# Mutating a minibinder against a ginger dirigent protein

The target, a dirigent protein from Zingiber officinale: MTPPLHLLLLLLLLFSAPRPSTAQLPTATHLHFFLHEIFSVGDPGATAVSAAGGNDPSAFGFVGVYDDVLREGPEVDSAPIGRAQGFNAEVSSLAGHVEFLTIFSLVFTSGELNGSSLAVAGRSVVEGAATSERSIVGGTGIFQSAKGYVVSRPLTAPATRLLLEFDAYILHH

The starting design, a 66-residue minibinder: MKLRDYDPDTDNPDSPEASAYRPTLEEFLEVIERRRKKLALEPLSEFLATVDGDEQTKKLVAAFLR

This is the structural model for those sequences.
């Protein structure tokens, strides 16, 4: 079956259109790094604390706030590269449902990324997968006009620590 | 961490080490697809079962995931 002549002519016109210069195309960046959190309430070294909702992190209206170090590796002495700063809130009022909205900035302090940031938002349900995807909704510095996704998964949670692995897939200008 | 151009002959986007690459758009889509195929979709409940601690600790872990 051959395509109709007008479709072929349209395709030829599309291929004949001027291409934008590479300066007009978005830049793609992939980052892979680790988030290290200390979440014990009352621990003087805690980087994550309950701000609302008392002692029940599963209750509607719980808010946890965090300022966690980003590092180059899973080891606690790995070189720091930035911080993740934000909050998670329990946002489901339905009985038996636990859903969190998370909003945070990834703020970079190392190398060529220093002074740049990504804004990230998304939600999770407790019945869902451990691996999550969150939207990149903006950025600053080298990440101007950023969009894309952050994929994260928990690696370990020993004692009062949480280690997350992050991949950021970023289109920006 | 150093941001560099992606080199498909020498770089491994599947490395467990931290990295920062600027691929071409075509390479970017390939890296995304490869990483997505490697990520397990285990239920969160299975991860929480590995957490040492009481139910309060597991609830805190769940509440602070990103």
């Amino acid at each position: 079956m051959t395509p109709p002549l007008h479709l072929l002519l349209l395709l030829l016109l599309l291929f004949s259109a001027p291409r934008p210069s590479t300066a007009q195309l978005p830049t793609a960046t992939h980052l892979h790094f680790f988030l290290h959190e200390i979440f014990s309430v009352g621990d003087p070294g805690a980087t994550a604390v309950s701000a609302a909702g008392g002692n029940d992190p599963s209750a509607f209206g719980f808010v946890g706030v965090y300022d966690d170090v980003l590092r180059e590796g899973p080891e606690v002495d790995s070189a720091p590269i930035g911080r993740a700063q934000g909050f998670n809130a329990e946002v489901s009022s339905l009985a038996g449902h636990v859903e969190f909205l998370t909003i945070f900035s990834l703020v970079f302090t190392s190398g060529e990324l220093n002074g740049s940031s990504l804004a990230v938002a998304g939600r999770s349900v407790v019945e869902g997968a451990a691996t999550s995807e969150r939207s990149i909704v903006g950025g600053t510095g080298i990440f101007q006009s950023a969009k894309g996704y952050v994929v994260s998964r928990p690696l370990t949670a020993p004692a009062t620590r949480l280690l997350l692995e992050f991949d950021a897939y970023i289109l920006h200008h | 961490m150093k941001l560099r151009d992606y080199d498909p002959d020498t770089d491994n986007p599947d490395s467990p080490e931290a990295s920062a690459y600027r691929p071409t758009l075509e390479e970017f889509l390939e890296v995304i697809e490869r990483r997505r195929k490697k990520l397990a979709l285990e239920p969160l409940s299975e991860f929480l079962a590995t957490v040492d601690g009481d139910e309060q600790t597991k609830k805190l872990v769940a509440a602070f995931l990103r």

The site was mostly β-strands and their adjoining loops. The binder's short strand paired with target H30 and H32, its first helix lay across target D167 and Y169, and its tail nestled among target aromatics including F62, Y66 and F104.

Every structure here was modeled, so each effect on binding is a prediction rather than a measurement. Each trial mutated the incumbent, the best design so far, beginning with the starting sequence.

## Trial 1: F64→V

With F64→V, the design was far less likely to bind, by the model. In the binder's third helix, F64 had rested against target E37, A48, F62, G64 and Y66. The variant could not be placed reliably, perhaps because valine is too small to span that partly aromatic surface.

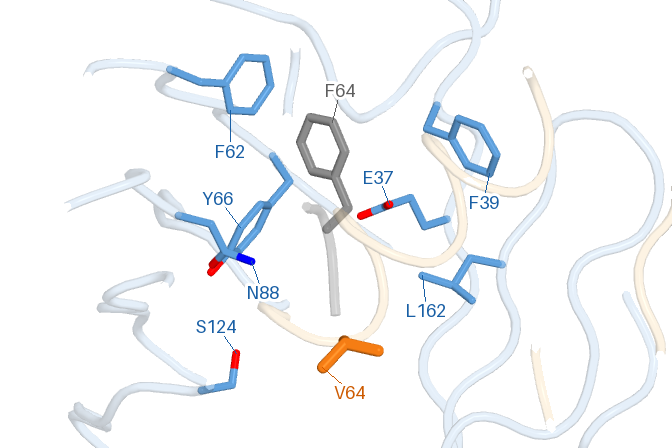
F64→V overlaid on the incumbent's pose, with the old side chain gray, the new one orange and target residues, including E37, F62 and Y66, blue. Only one of the repeated predictions is pictured each time, with dashes for its possible hydrogen bonds; the discussion ignores those that don't recur across predictions.

## Trial 2: L65→W

L65→W came out far behind in the prediction. This tail leucine had touched target P154 and L162 while its backbone hydrogen-bonded to target N88. Tryptophan left the binding mode uncertain, suggesting too little room for its rings.

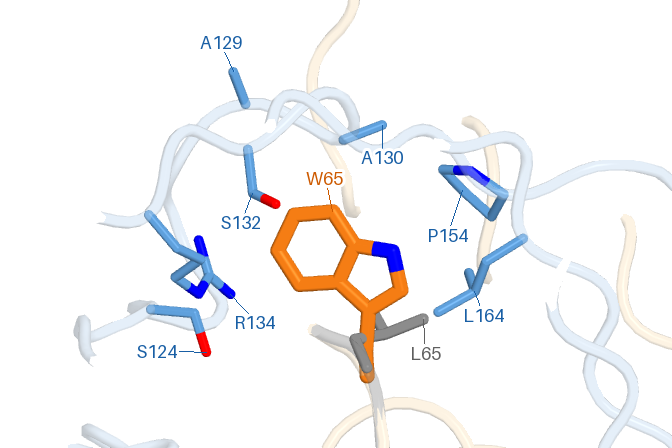
L65→W with target R134, P154 and L164.

## Trial 3: Y21→G, L41→S and V61→I

The predicted effect of Y21→G, L41→S and V61→I was negative. Glycine, a poor strand former, lost the backbone pairing with target H30, and nearby bonds to target H32 disappeared. Serine gave up a faint loop contact with target A129, while isoleucine kept target F39 but lost A157. Any of these could have contributed.

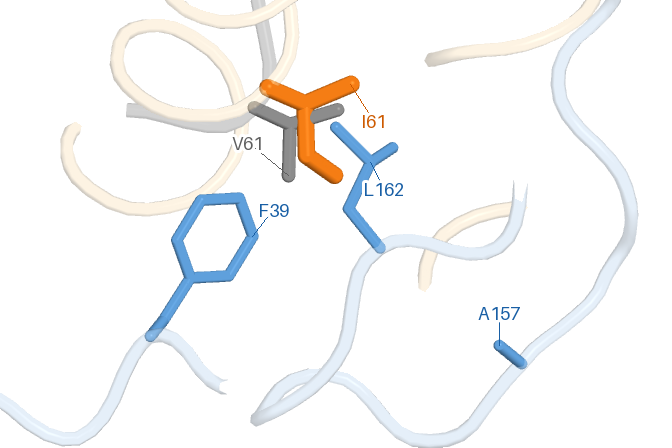
V61→I with target F39, A157 and L162.

## Trial 4: F47→V

F47→V was expected to make a much weaker binder. From the second helix, the ring had covered the target stretch from P154 to A157. Valine probably could not reach across it, and no dependable pose emerged.

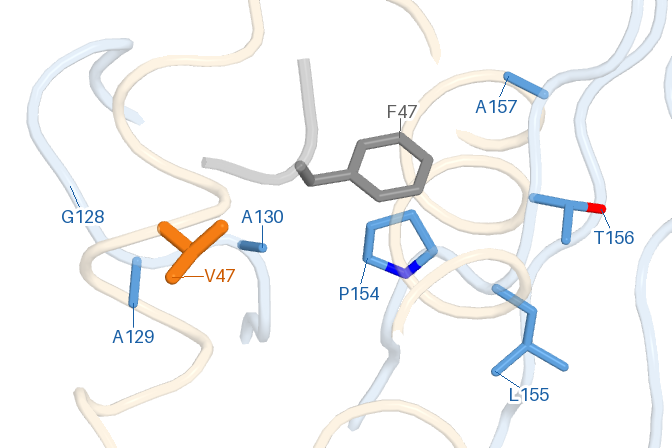
F47→V overlaid on the incumbent's pose near target P154, L155, T156 and A157.

## Trial 5: F28→L and P43→L

Together, F28→L and P43→L fell far behind in the prediction. Binder F28, in the first helix, had leaned on target A28, Y169, I170 and L171, whereas loop residue P43 only grazed target G128 to A130. Losing either aromatic surface or loop stiffness might explain the unsettled complex.

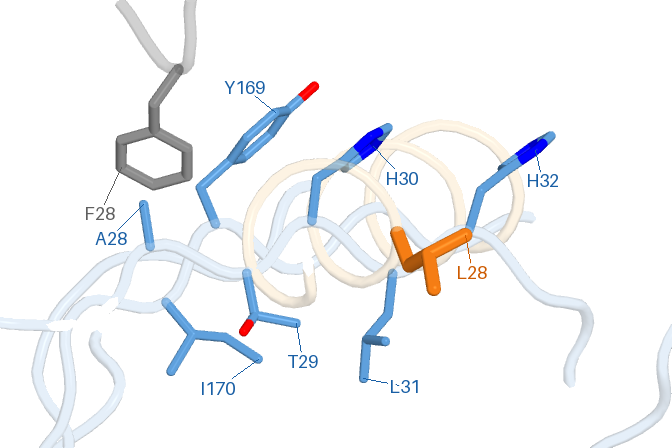
F28→L overlaid on the incumbent's pose near target A28, Y169 and I170.

## Trial 6: L3→P

The model made L3→P much less likely to bind. Near the binder's N-terminus, L3 had met target E112 through both close contact and a backbone hydrogen bond. Proline restricts the backbone and lacks an amide hydrogen, which may be why the placement became unreliable.

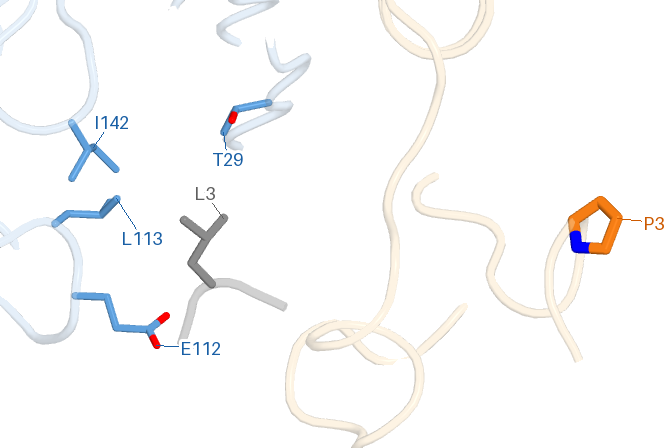
L3→P overlaid on the incumbent's pose near target E112, L113 and I142.

## Trial 7: P23→N and F64→L

P23→N with F64→L had a strongly negative predicted effect. The pair removed a strand proline touching target A28 and the ring beside target F62 and Y66, leaving no trustworthy pose. Leucine may be a poor substitute for that flat ring, though its effect was not isolated.

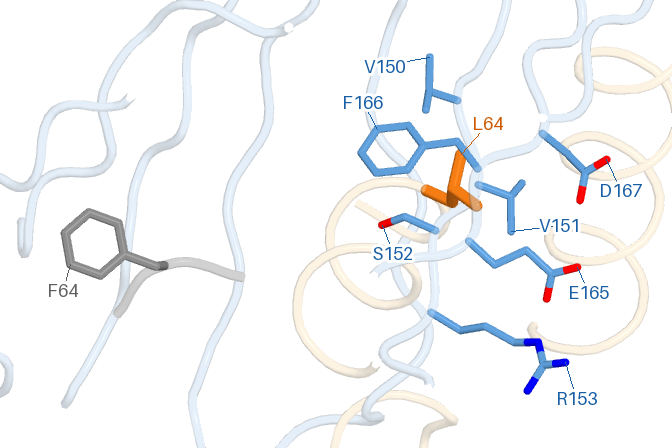
F64→L overlaid on the incumbent's pose, with target V151, R153 and E165.

## Trial 8: L3→K, E42→Y and F64→M

A much weaker binder was expected from L3→K, E42→Y and F64→M. Binder L3 and E42 had made backbone bonds to target E112 and A130, and F64 had lain against target aromatics. The new arrangement was uncertain. Another replacement of F64 had fared badly, but the other mutations could share the blame.

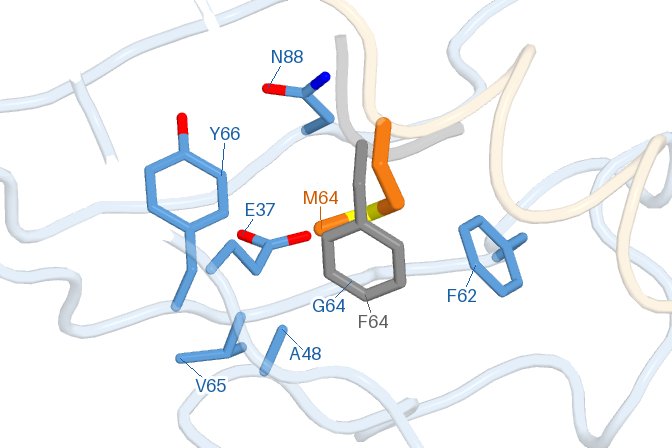
F64→M with target E37, F62 and Y66.

## Trial 9: R22→K and R66→W

R22→K and R66→W left the design far behind in the prediction. Binder R22 had simply touched target T27. The terminal R66 had reached among target L35, Y66, F104 and L164 and formed salt bridges with E37 and D68. Tryptophan cannot pair those charges, a plausible but unisolated cause of the doubtful pose.

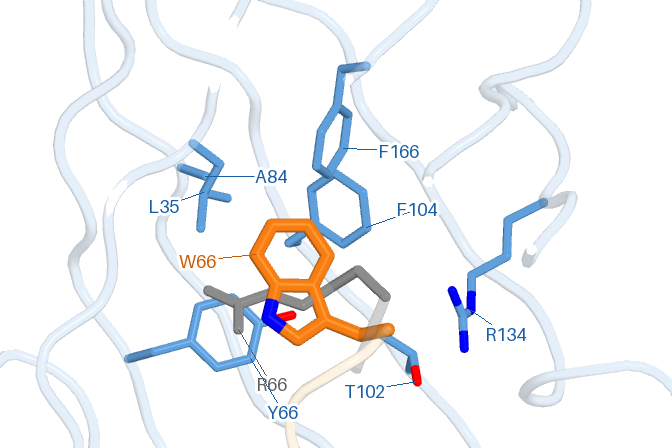
R66→W with target L35, Y66 and F104.

## Trial 10: E17→R, A18→P and Y21→G

Binding was far less likely, by the model, after E17→R, A18→P and Y21→G. The original residues had made backbone bonds to target H32, E72 and H30, respectively. No convincing complex formed, possibly because proline and glycine disturbed the geometry leading into and along the strand.

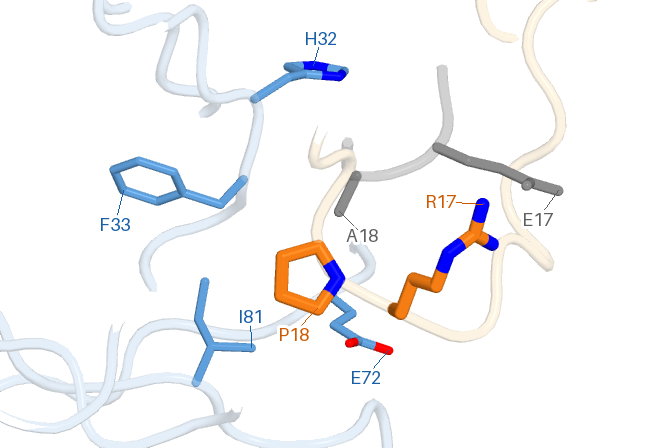
A18→P and E17→R overlaid on the incumbent's pose near target H32, F33 and E72.

## Trial 11: V31→P and A63→S

V31→P plus A63→S came out behind in the prediction. Binder V31 had brushed target H30 and Y169, and A63 had sat against target F62 and F100. The pose became uncertain. Proline could have kinked the first helix, or serine's hydroxyl may have suited the aromatic surroundings poorly.

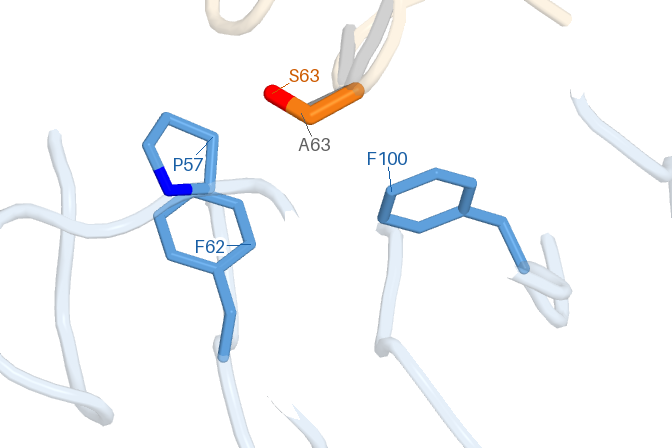
A63→S with target P57, F62 and F100.

## Trial 12: A63→I

On its own, A63→I had a large negative predicted effect. Alanine had fitted against target F62 and F100, with its backbone bonded to N88. Isoleucine is also nonpolar, so the loss of a reliable pose suggested crowding.

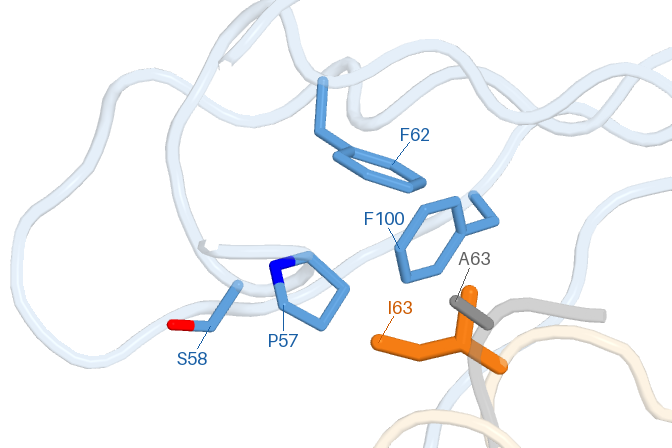
A63→I with target P57, S58, F62 and F100.

## Trial 13: R35→A

R35→A was expected to bind much more weakly. From the first helix, arginine had formed salt bridges with target E165 and D167. Alanine offers neither the reach nor the charge, which probably explains why the variant found no clear placement.

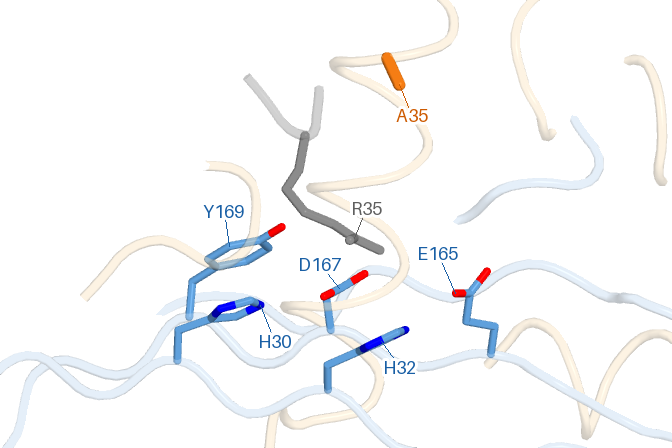
R35→A overlaid on the incumbent's pose near target E165, D167 and Y169.

## Trial 14: L29→E and E42→M

L29→E with E42→M came out far ahead in the prediction, and both were carried forward in a new incumbent. Binder position 29 had no consistent target contact before or after, and M42 kept the backbone bond to target A130. Elsewhere, binder L25 gained target P26, while S15 lost target H32 and F47 lost target L155. These small shifts did not explain the gain.

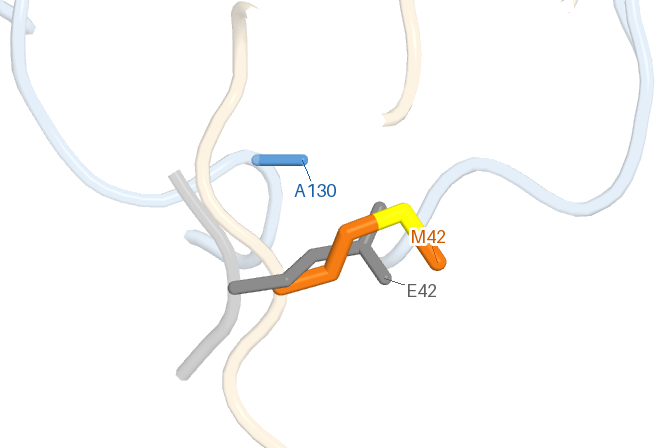
E42→M with target A130.

## Trial 15: E17→K and L60→V

The design was less likely to bind, by the model, with E17→K and L60→V. Lysine retained the backbone bond to target H32. In the third helix, valine still touched target F39 but no longer reached P57, so shortening that side chain may have contributed.

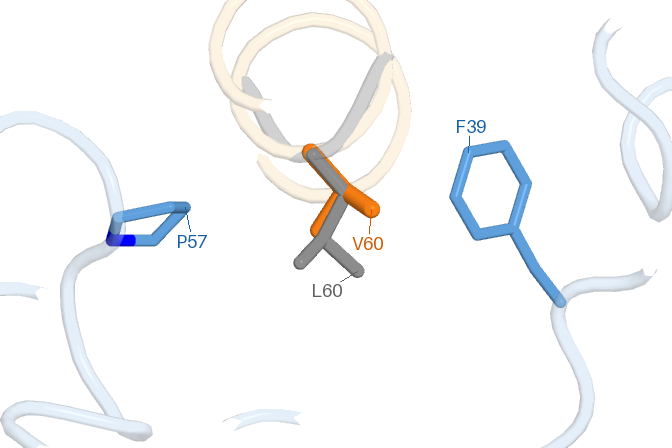
L60→V with target F39 and P57.

## Trial 16: P23→L

P23→L was expected to be a stronger binder and became the incumbent. Proline had only rested against target A28. Leucine made a backbone hydrogen bond with that residue and touched target T29 and H30. Restoring an amide hydrogen probably extended the strand pairing. Asparagine has one too, but its earlier trial had also changed F64.

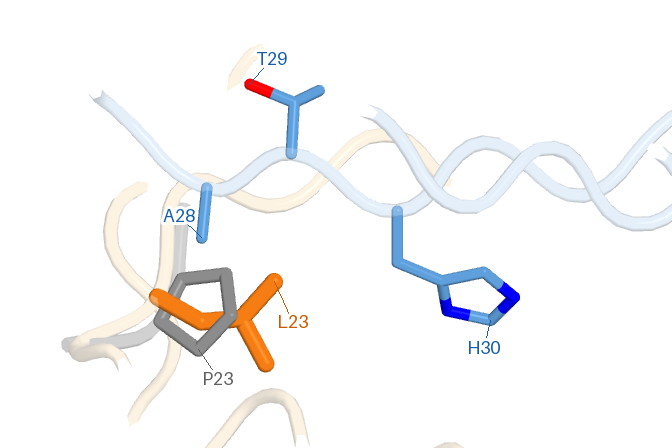
P23→L with target A28, T29 and H30.

## Trial 17: E17→P and Y21→R

For E17→P and Y21→R, the predicted effect was negative. Both positions kept their backbone bonds, to target H32 and H30 respectively. Binder P16 gained contact with target H32 while M1 lost target E72, an exchange that offered no clear explanation.

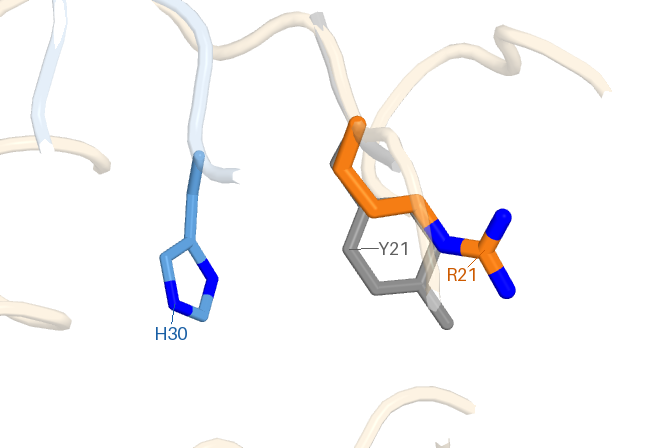
Y21→R with target H30.

## Trial 18: E17→R and L39→R

E17→R and L39→R came out about level in the prediction, so the incumbent stayed. R17 added a salt bridge to target E75. At the end of the first helix, L39 had touched target T131 and R153; arginine paired with target E165 but also sat near the positive R153. Repulsion may have offset the new attractions.

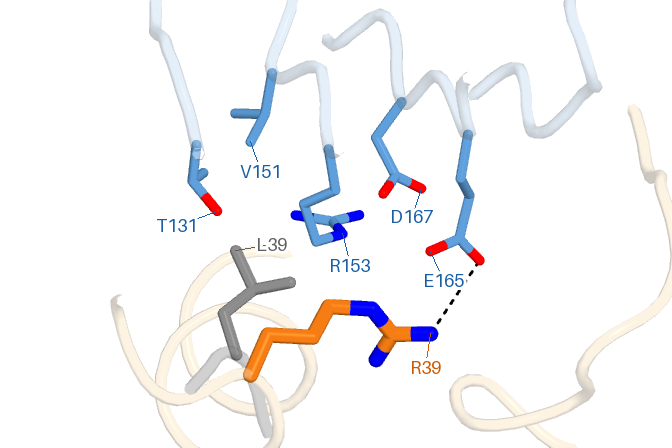
L39→R with target T131, R153 and E165.

## Trial 19: P16→Y, E17→R and L39→R

With P16→Y, E17→R and L39→R, the design was more likely to bind, by the model, and all three were kept. Binder P16 had only skimmed target H32 and F34, whereas tyrosine settled against F34 and P74. R17 again paired with target E75. R39 now formed a salt bridge with target E133, hydrogen-bonded to Y149 and touched V151, clear of R153.

Only P16→Y separated this variant from the previous one, so it made the difference in this background, plausibly through its broader nonpolar contact. Whether it needed the arginines was untested.

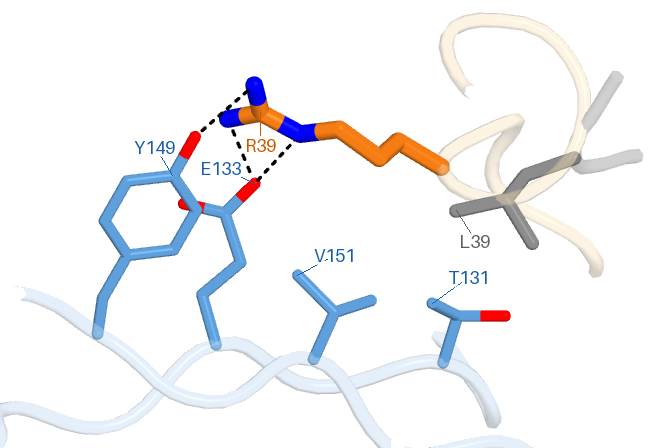
L39→R with target T131, E133, Y149 and V151, the old binder overlaid on the new pose.

## The resulting design

The best design came from trial 19 and carried P16→Y, E17→R, P23→L, L29→E, L39→R and E42→M. It finished far ahead of the start in the prediction, with a confidently modeled interface.

Its sequence: MKLRDYDPDTDNPDSYRASAYRLTLEEFEEVIERRRKKRALMPLSEFLATVDGDEQTKKLVAAFLR

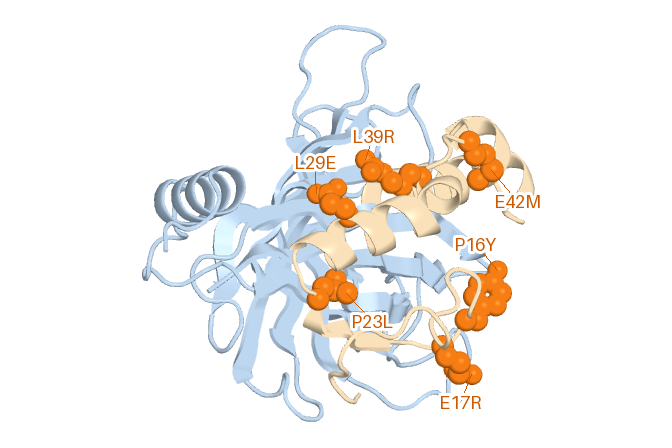
The final complex, with the target pale blue, the binder pale orange and side chains that differ from the start as orange spheres.

## What this target wants

The predictions favored a closely fitted binder tail: phenylalanine at 64 against target F62 and Y66, small alanine at 63, and leucine rather than tryptophan at 65. They also favored phenylalanine at 47 across target P154 to T156, and arginine at 35 beside target D167. Binder F28, L60 and R66 looked worth keeping, although they were only changed alongside other residues.

Along the target edge from A28 to H32, the model preferred continuous backbone pairing, with leucine at binder position 23, plus tyrosine at 16 against target F34 and P74. Arginines at 17 and 39 found acidic partners but gave no predicted gain as a pair alone. E29 and M42 brought a large predicted gain together, for reasons that remained unclear.

The predictions argued against shrinking F47, F64 or R35, enlarging A63 or L65, and putting proline at 3. More tentatively, they discouraged proline at 17, 18 or 31 and glycine in the pairing strand.